# Substitutions in a minibinder against a RICIN domain-containing protein

The target was a RICIN domain-containing protein, and the sequence used may represent a single domain of it. The site lay mainly on β-strands, with a few residues from neighboring loops.

Target sequence: MSARIANAAAASSYHTIKNMAYSQCVDAPGGVLNVRLQLANCNGSSTQNWAFVSTGSADTYYLVNQASGYCAEVNNGTSVPGEAVDEYFCDGLASEQWVETPVIVDQKVGAKFRHVGTNLCLDTVSSTGSQLMQWSCDDAHPAAAQVWTVS

Starting design, a helical minibinder of 72 residues: MLLIFEALELVAQQFPAEGFPEIPKADILEFLLDQGVSESQAQTVVDFLDSLSDEQKYAVREQLLEEAAERQ

In silico complex, binder last:
Amino acid sequence: MSARIANAAAASSYHTIKNMAYSQCVDAPGGVLNVRLQLANCNGSSTQNWAFVSTGSADTYYLVNQASGYCAEVNNGTSVPGEAVDEYFCDGLASEQWVETPVIVDQKVGAKFRHVGTNLCLDTVSSTGSQLMQWSCDDAHPAAAQVWTVS
Amino acid sequence: MLLIFEALELVAQQFPAEGFPEIPKADILEFLLDQGVSESQAQTVVDFLDSLSDEQKYAVREQLLEEAAERQ
């Protein structure tokens, strides 16, 4: 594990990541290693708080869960659309790195988070309890399902 | 290092609503650089704002201010 990422996260501000389409927060249930990230009602839990730790590349971050200290990642070596986003030990690999890009949908600003390893975007299938996935950055239904507000 | 959202919020807070869409890109860039925002992030923010219609610029400014107020 990278002590550098853990130390940076400990010194960081923590943020919620809310889905623009469904108004629910990115959650790592129980803060458990390898747990699949989900949408959940925003409740202020440390499992729904994320530090954005710079990778040193422009607008590219590790997303470190406050409760667990793990990084949001895509678990496997394939570029398969629909593959789950989970949390795992922060080891600095491309599978744990996300690019923040501002976008506007229906007069509201949000961000897309593009996975460095696969160039697919953080997305969700539907509402509450929905597993988060990587998906084509140009094929969200609704468009706001791939758009997130950070606060 | 700031998130793009934090840089956008700084712009919304710095510049008044009246004439917001007409604020020169150079003024926004200079402001962000003075705040310590990297040149790369400052340019991303400026390019994003420049891509918006006047109506969208007003809406984005109001959203960012409302969200900032909710955190306080």
């Amino acid at each position: 594990m990278s002590a550098r990422i853990a130390n940076a996260a400990a010194a960081s501000s923590y943020h919620t990541i809310k889905n623009m389409a469904y108004s629910q927060c990115v959650d790592a249930p129980g803060g458990v290693l390898n747990v699949r990230l989900q949408l959940a009602n925003c409740n202020g839990s440390s499992t729904q708080n994320w530090a954005f730790v710079s990778t040193g590349s422009a607008d590219t971050y590790y997303l470190v869960n406050q409760a667990s200290g793990y990084c949001a990642e895509v678990n496997n070596g394939t570029s398969v659309p629909g593959e789950a986003v989970d949390e795992y030990f922060c080891d600095g690999l491309a599978s744990e790195q996300w690019v923040e890009t501002p976008v506007i949908v229906d007069q509201k600003v949000g961000a897309k988070f593009r996975h460095v390893g696969t160039n697919l975007c953080l997305d969700t299938v539907s509402s509450t309890g929905s597993q988060l996935m990587q998906w084509s950055c140009d094929d969200a239904h609704p468009a706001a399902a791939q758009v997130w507000t950070v606060s | 290092m700031l998130l793009i959202f934090e840089a956008l919020e700084l712009v919304a807070q710095q510049f008044p609503a009246e004439g917001f869409p007409e604020i020169p890109k150079a003024d926004i860039l200079e402001f962000l650089l003075d705040q310590g925002v990297s040149e790369s992030q400052a340019q991303t923010v400026v390019d994003f704002l420049d891509s918006l219609s006047d109506e969208q610029k007003y809406a984005v400014r109001e959203q960012l201010l409302e969200e900032a107020a909710e955190r306080q």

Every gain, loss and neutral effect below, like every structure, was computed rather than measured. Each variant made one substitution in the running best, initially the starting design, and was compared with it. Substitutions always refer to the binder, and target residues are identified as such.

## E55Q

E55Q, in helix 4, was predicted to be neutral. Glutamate only grazed target Q107, and glutamine did the same, so the negative charge seemed dispensable at this edge of the interface. The starting design remained the running best.

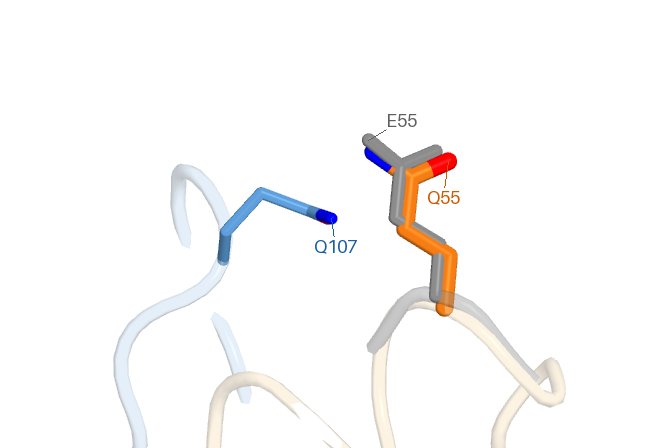
E55Q beside target Q107, with the old side chain in gray, the new one in orange and the target in blue. Only one of the repeated predictions is pictured each time, with dashes for its possible hydrogen bonds; the text follows the consensus of the predictions, so the two can differ.

## Q63E

The predicted effect of Q63E was negative, and it was not kept. Binder Q63, in helix 4, lay against target K108 and V109 and hydrogen-bonded to the V109 backbone. Glutamate retained that bond and the lysine contact but lost the packing against valine, while binder R71 lost target S151. Placing an acid beside a lysine was evidently no guarantee of a gain.

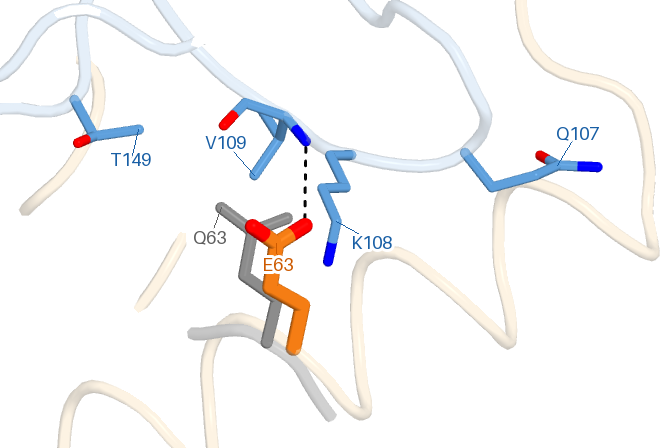
Q63E with target Q107, K108, V109 and T149.

## M1Q

M1Q came out ahead in the prediction and became the running best. In the N-terminal loop, methionine had rested on target Y61, whereas glutamine found no lasting partner. Elsewhere, binder F5 gained target H15 and binder R71 lost target S151. A polar residue may suit the chain end better, though the contacts offered no clear explanation.

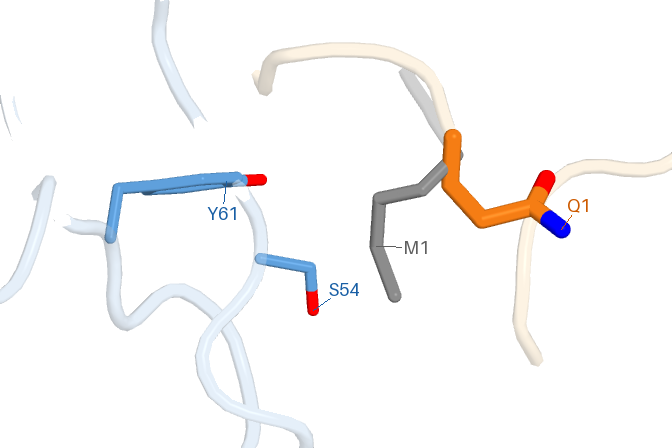
M1Q near target S54 and Y61.

## Q63H

Predicted affinity decreased with Q63H, so glutamine stayed. Histidine preserved both the packing against target K108 and V109 and the hydrogen bond to the V109 backbone. Farther away, binder Q41 lost its hydrogen bond to target D59, and binder R71 regained target S151. The unchanged local contacts did not account for the decrease, although a rigid ring may fit less comfortably than a flexible amide.

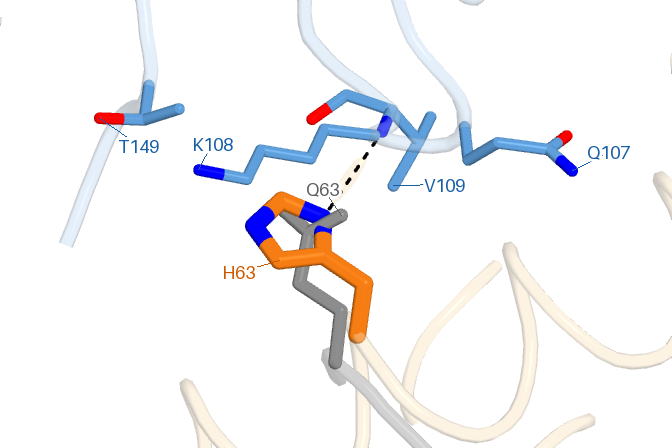
Q63H alongside target Q107, K108, V109 and T149.

## L3T

L3T was predicted to be beneficial and was carried forward with M1Q. From the N-terminal loop, leucine had touched target H15, F52 and Y61; the smaller threonine kept H15 and F52. Binder F5 exchanged target H15 for V109 and G110, binder Q1 reached target S54, and binder I4 and Q41 lost their interactions with target D59. The shorter, β-branched residue may have let the start of helix 1 settle more favorably against the target strands.

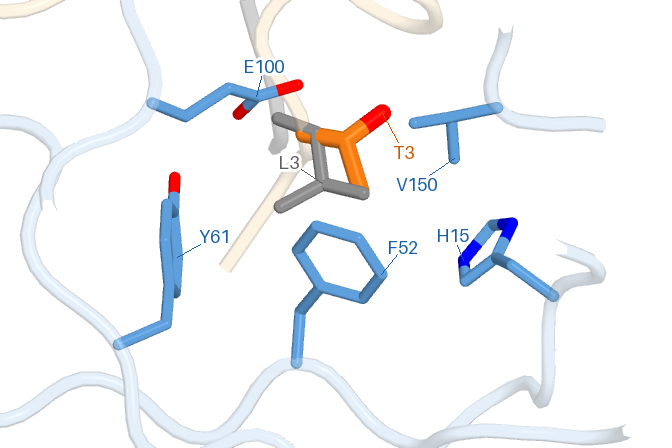
L3T among target H15, F52, Y61, E100 and V150.

## Q56F

Q56F was predicted to destabilize the complex strongly and was discarded. In helix 4, glutamine had leaned against target I104, and phenylalanine touched both I104 and Q107. The added contact did not explain so large a loss. Possibly the bulky, nonpolar ring was poorly accommodated beside the target's polar loop residue.

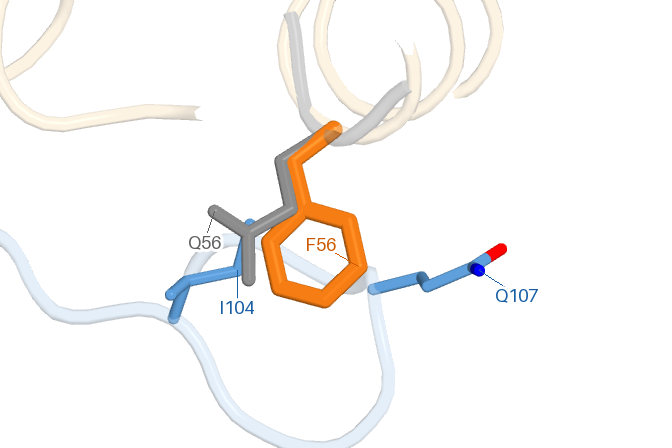
Q56F next to target I104 and Q107.

## F5V

F5V came out behind in the prediction, leaving the running best unchanged. The phenylalanine in helix 1 had spanned target V109, G110, A111, T149 and V150. Valine lost all this packing and made only a backbone hydrogen bond to target E100. New contacts from binder I4 and V60 did not compensate, suggesting that the position needed the reach and broad face of the ring.

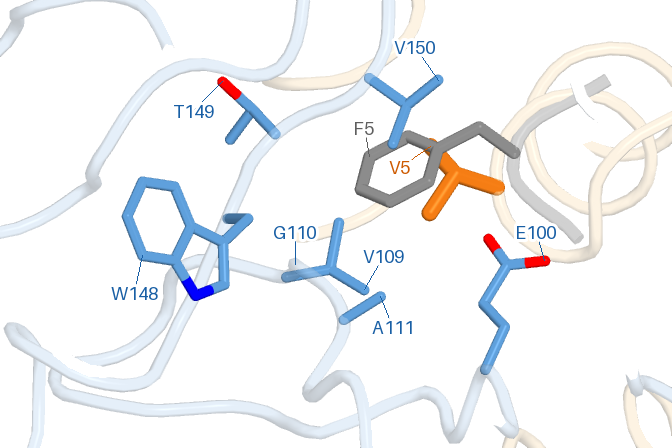
F5V with target E100, V109, G110, A111, T149 and V150.

## F48L

Predicted affinity decreased sharply with F48L, which was dropped. Binder F48, in helix 3, covered a hydrophobic patch formed by target P102, V103, I104 and V109. Leucine reached only P102 and I104, and binder Q56 also came away from target I104. Hydrophobic character alone appeared insufficient, perhaps because a branched side chain could not lie across the strands as a flat ring did.

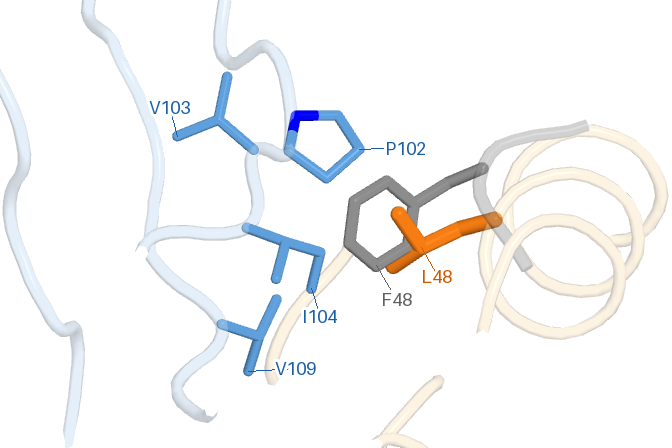
F48L against target P102, V103, I104 and V109.

## I4H

I4H was predicted to be deleterious and was not retained. At the start of helix 1, isoleucine contacted target E100 and P102, with a backbone hydrogen bond to E100. Histidine kept these and added hydrogen bonds to target D59 and E100. However, binder F5 lost target A111 and T149, and binder T3 lost target H15. The new polar bonds, which compete with water, may not have repaid the disturbed packing nearby.

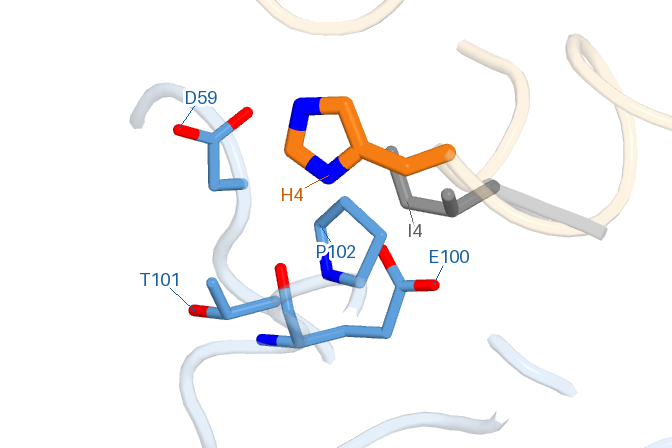
I4H beside target D59, E100, T101 and P102.

## F48H

For F48H the predicted effect was negative, and phenylalanine remained. Histidine still met target P102, V103 and V109 but lost I104. The penalty was milder than with leucine, consistent with a flat ring being useful here, while the smaller, more polar imidazole probably matched the hydrophobic patch less well than a phenyl group.

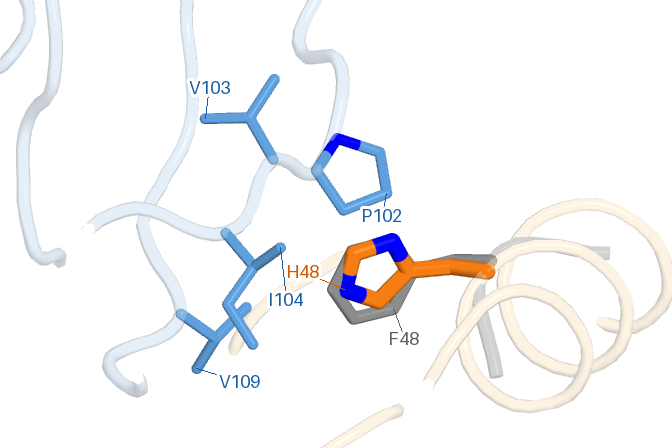
F48H with target P102, V103, I104 and V109.

## Q63Y

Q63Y fell far behind in the prediction and was set aside. Tyrosine stayed against target K108 and V109 but lost the hydrogen bond to the V109 backbone. Glutamate and histidine had both kept that bond and incurred smaller penalties, so its loss, perhaps together with the extra bulk, plausibly deepened this one.

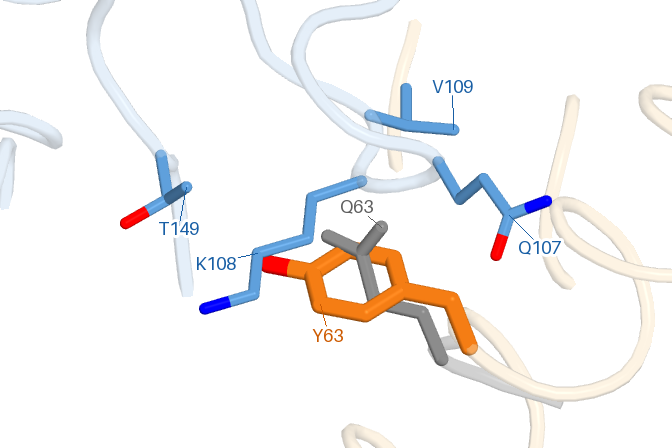
Q63Y near target Q107, K108, V109 and T149.

## E67M

Predicted affinity increased with E67M, making M1Q/L3T/E67M the running best. The glutamate in helix 4 had no persistent contact with the target, whereas methionine lightly brushed target T149, V150 and S151. Binder Q56 lost its packing against target I104. A flexible, nonpolar side chain may have suited the target's last strand better than an acid, but such faint contacts left the cause uncertain.

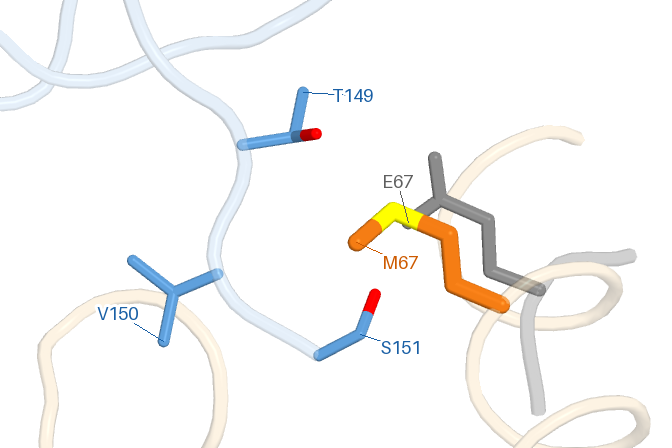
E67M alongside target T149, V150 and S151.

## Q63E on the M1Q/L3T/E67M background

In this background, Q63E was again predicted to be deleterious and was not adopted. This time glutamate kept the packing against target K108 and V109 as well as the backbone bond. Binder Q56 lost a hydrogen bond to target Q107, and binder Q56 and V60 gained target I104. Lost valine packing therefore could not explain both glutamate results; the cost of holding a charge near the target backbone might.

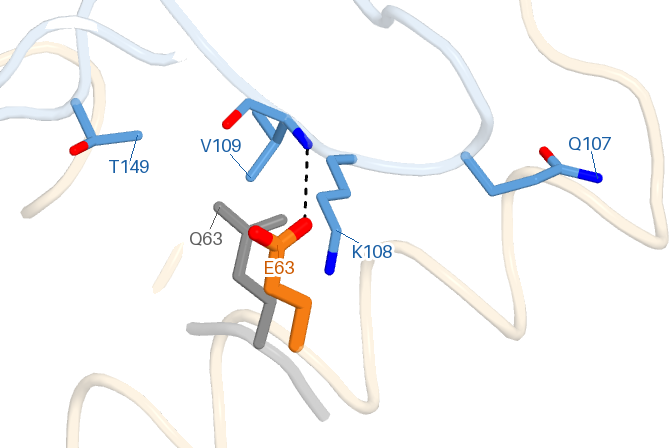
Q63E shown with target Q107, K108, V109 and T149.

## Q1S

Q1S left predicted affinity essentially unchanged, and glutamine was kept. In the running best, binder Q1 lay against target S54 and Y61. Serine instead hydrogen-bonded to the backbone of target F52, while binder S40 gained target A58 and binder Q56 regained target I104. The terminus seemed to accept either polar arrangement.

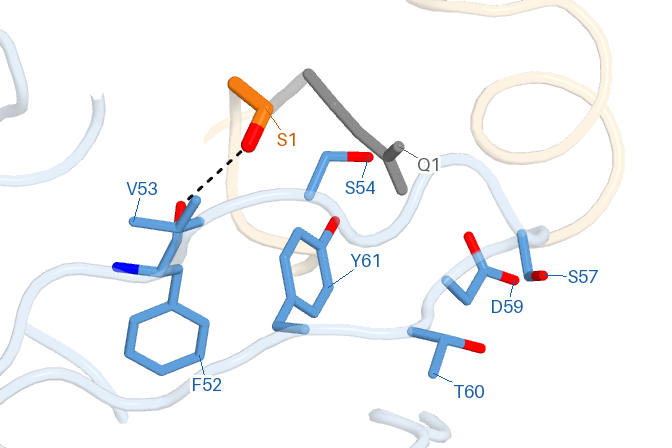
Q1S among target residues including F52, S54 and Y61.

## F5Y

F5Y was predicted to destabilize the complex, so it went no further. Tyrosine preserved the ring's contacts with target V109, G110, A111, T149 and V150 and added a hydrogen bond to the V109 backbone. Binder E6 also gained a hydrogen bond to target H15. These gains did not explain the outcome, but removing water from the hydroxyl, or making room for it, may have cost more than it returned.

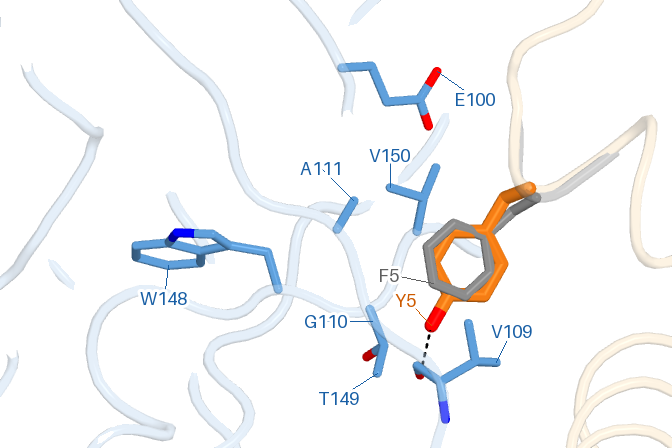
F5Y against target V109, G110, A111, T149 and V150.

## E55R

With E55R, predicted affinity decreased and the running best stood. Arginine, like glutamate, only skimmed target Q107, and binder R71 gained target S151, so the contacts gave no reason for the loss. Since glutamine had been tolerated earlier, the positive charge or greater length was a likelier cause than removal of the acid.

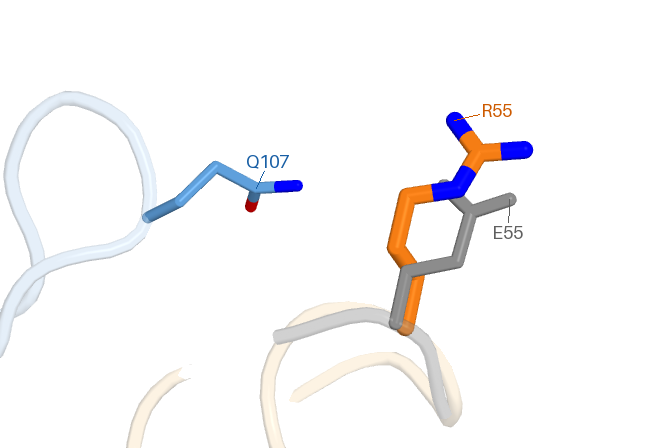
E55R beside target Q107.

## R71K

R71K came out level in the prediction and was not carried forward. Near the end of helix 4, lysine settled against target S151, which arginine had touched only faintly. Binder S40 and Q56 also gained target A58 and I104, respectively. Closer contact at this margin apparently mattered little.

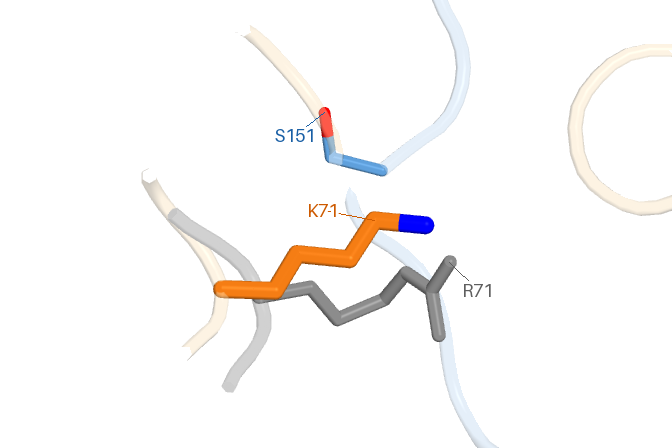
R71K next to target S151.

## I4V

The predicted effect of I4V was neutral, and isoleucine stayed. Valine maintained the contacts with target E100 and P102 and the backbone hydrogen bond to E100, and it also touched target D59. Binder F5 gained a backbone bond to target E100 without the loss of packing seen with I4H. Either β-branched hydrophobic residue seemed adequate.

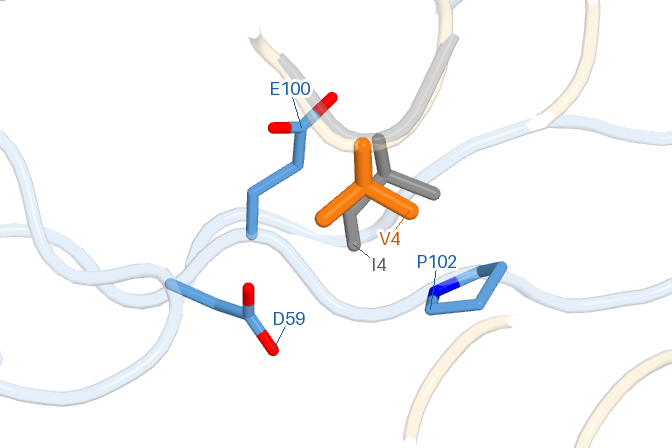
I4V with target D59, E100 and P102.

## F48K

F48K was predicted to be strongly deleterious and was rejected. Phenylalanine had covered target P102, V103, I104 and V109, but the lysine variant could not be placed reliably on the target, so its contacts were unknown. Together with the leucine and histidine results, this suggested that the patch favored a large, flat, nonpolar side chain over a flexible, charged one.

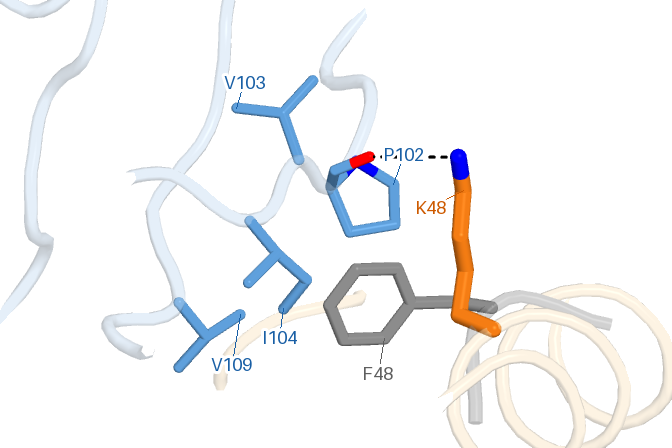
F48K and target P102, V103, I104 and V109.

## The resulting design

The overall best was M1Q/L3T/E67M, which came out far ahead of the starting design in the prediction and had a confidently modelled interface.

Final sequence: QLTIFEALELVAQQFPAEGFPEIPKADILEFLLDQGVSESQAQTVVDFLDSLSDEQKYAVREQLLEMAAERQ

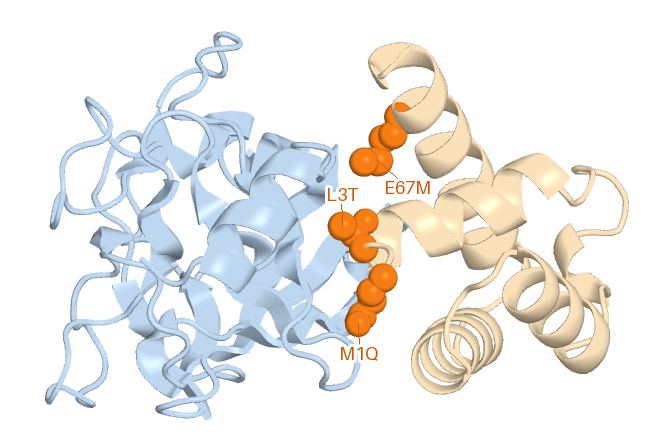
The whole final complex, with the target in pale blue, the binder in pale orange and the side chains changed by M1Q/L3T/E67M as orange spheres.

## What this target wants from a binder

The predictions favored phenylalanine at binder positions 5 and 48. F5 spanned target V109, G110, A111, T149 and V150, while F48 covered target P102, V103, I104 and V109. At binder position 63 they favored glutamine, a neutral amide lying along target K108 and V109 and hydrogen-bonding to the V109 backbone. Binder L52, V60 and L64 added hydrophobic contacts around target I104 and V109, though these positions were not varied.

Around this center, the predictions preferred a polar residue such as glutamine or serine at binder position 1, threonine over leucine at 3, isoleucine or valine at 4, and methionine over glutamate at 67. Position 55 accepted glutamate or glutamine, and position 71 arginine or lysine.

They disfavored smaller or more polar replacements for either phenylalanine, especially leucine or lysine at 48, as well as an acid or ring at 63, histidine at 4, arginine at 55 and phenylalanine at 56. Added hydrogen bonds did not reliably raise predicted affinity. The gains came from adjusting the edges of the interface while leaving the central rings and glutamine in place.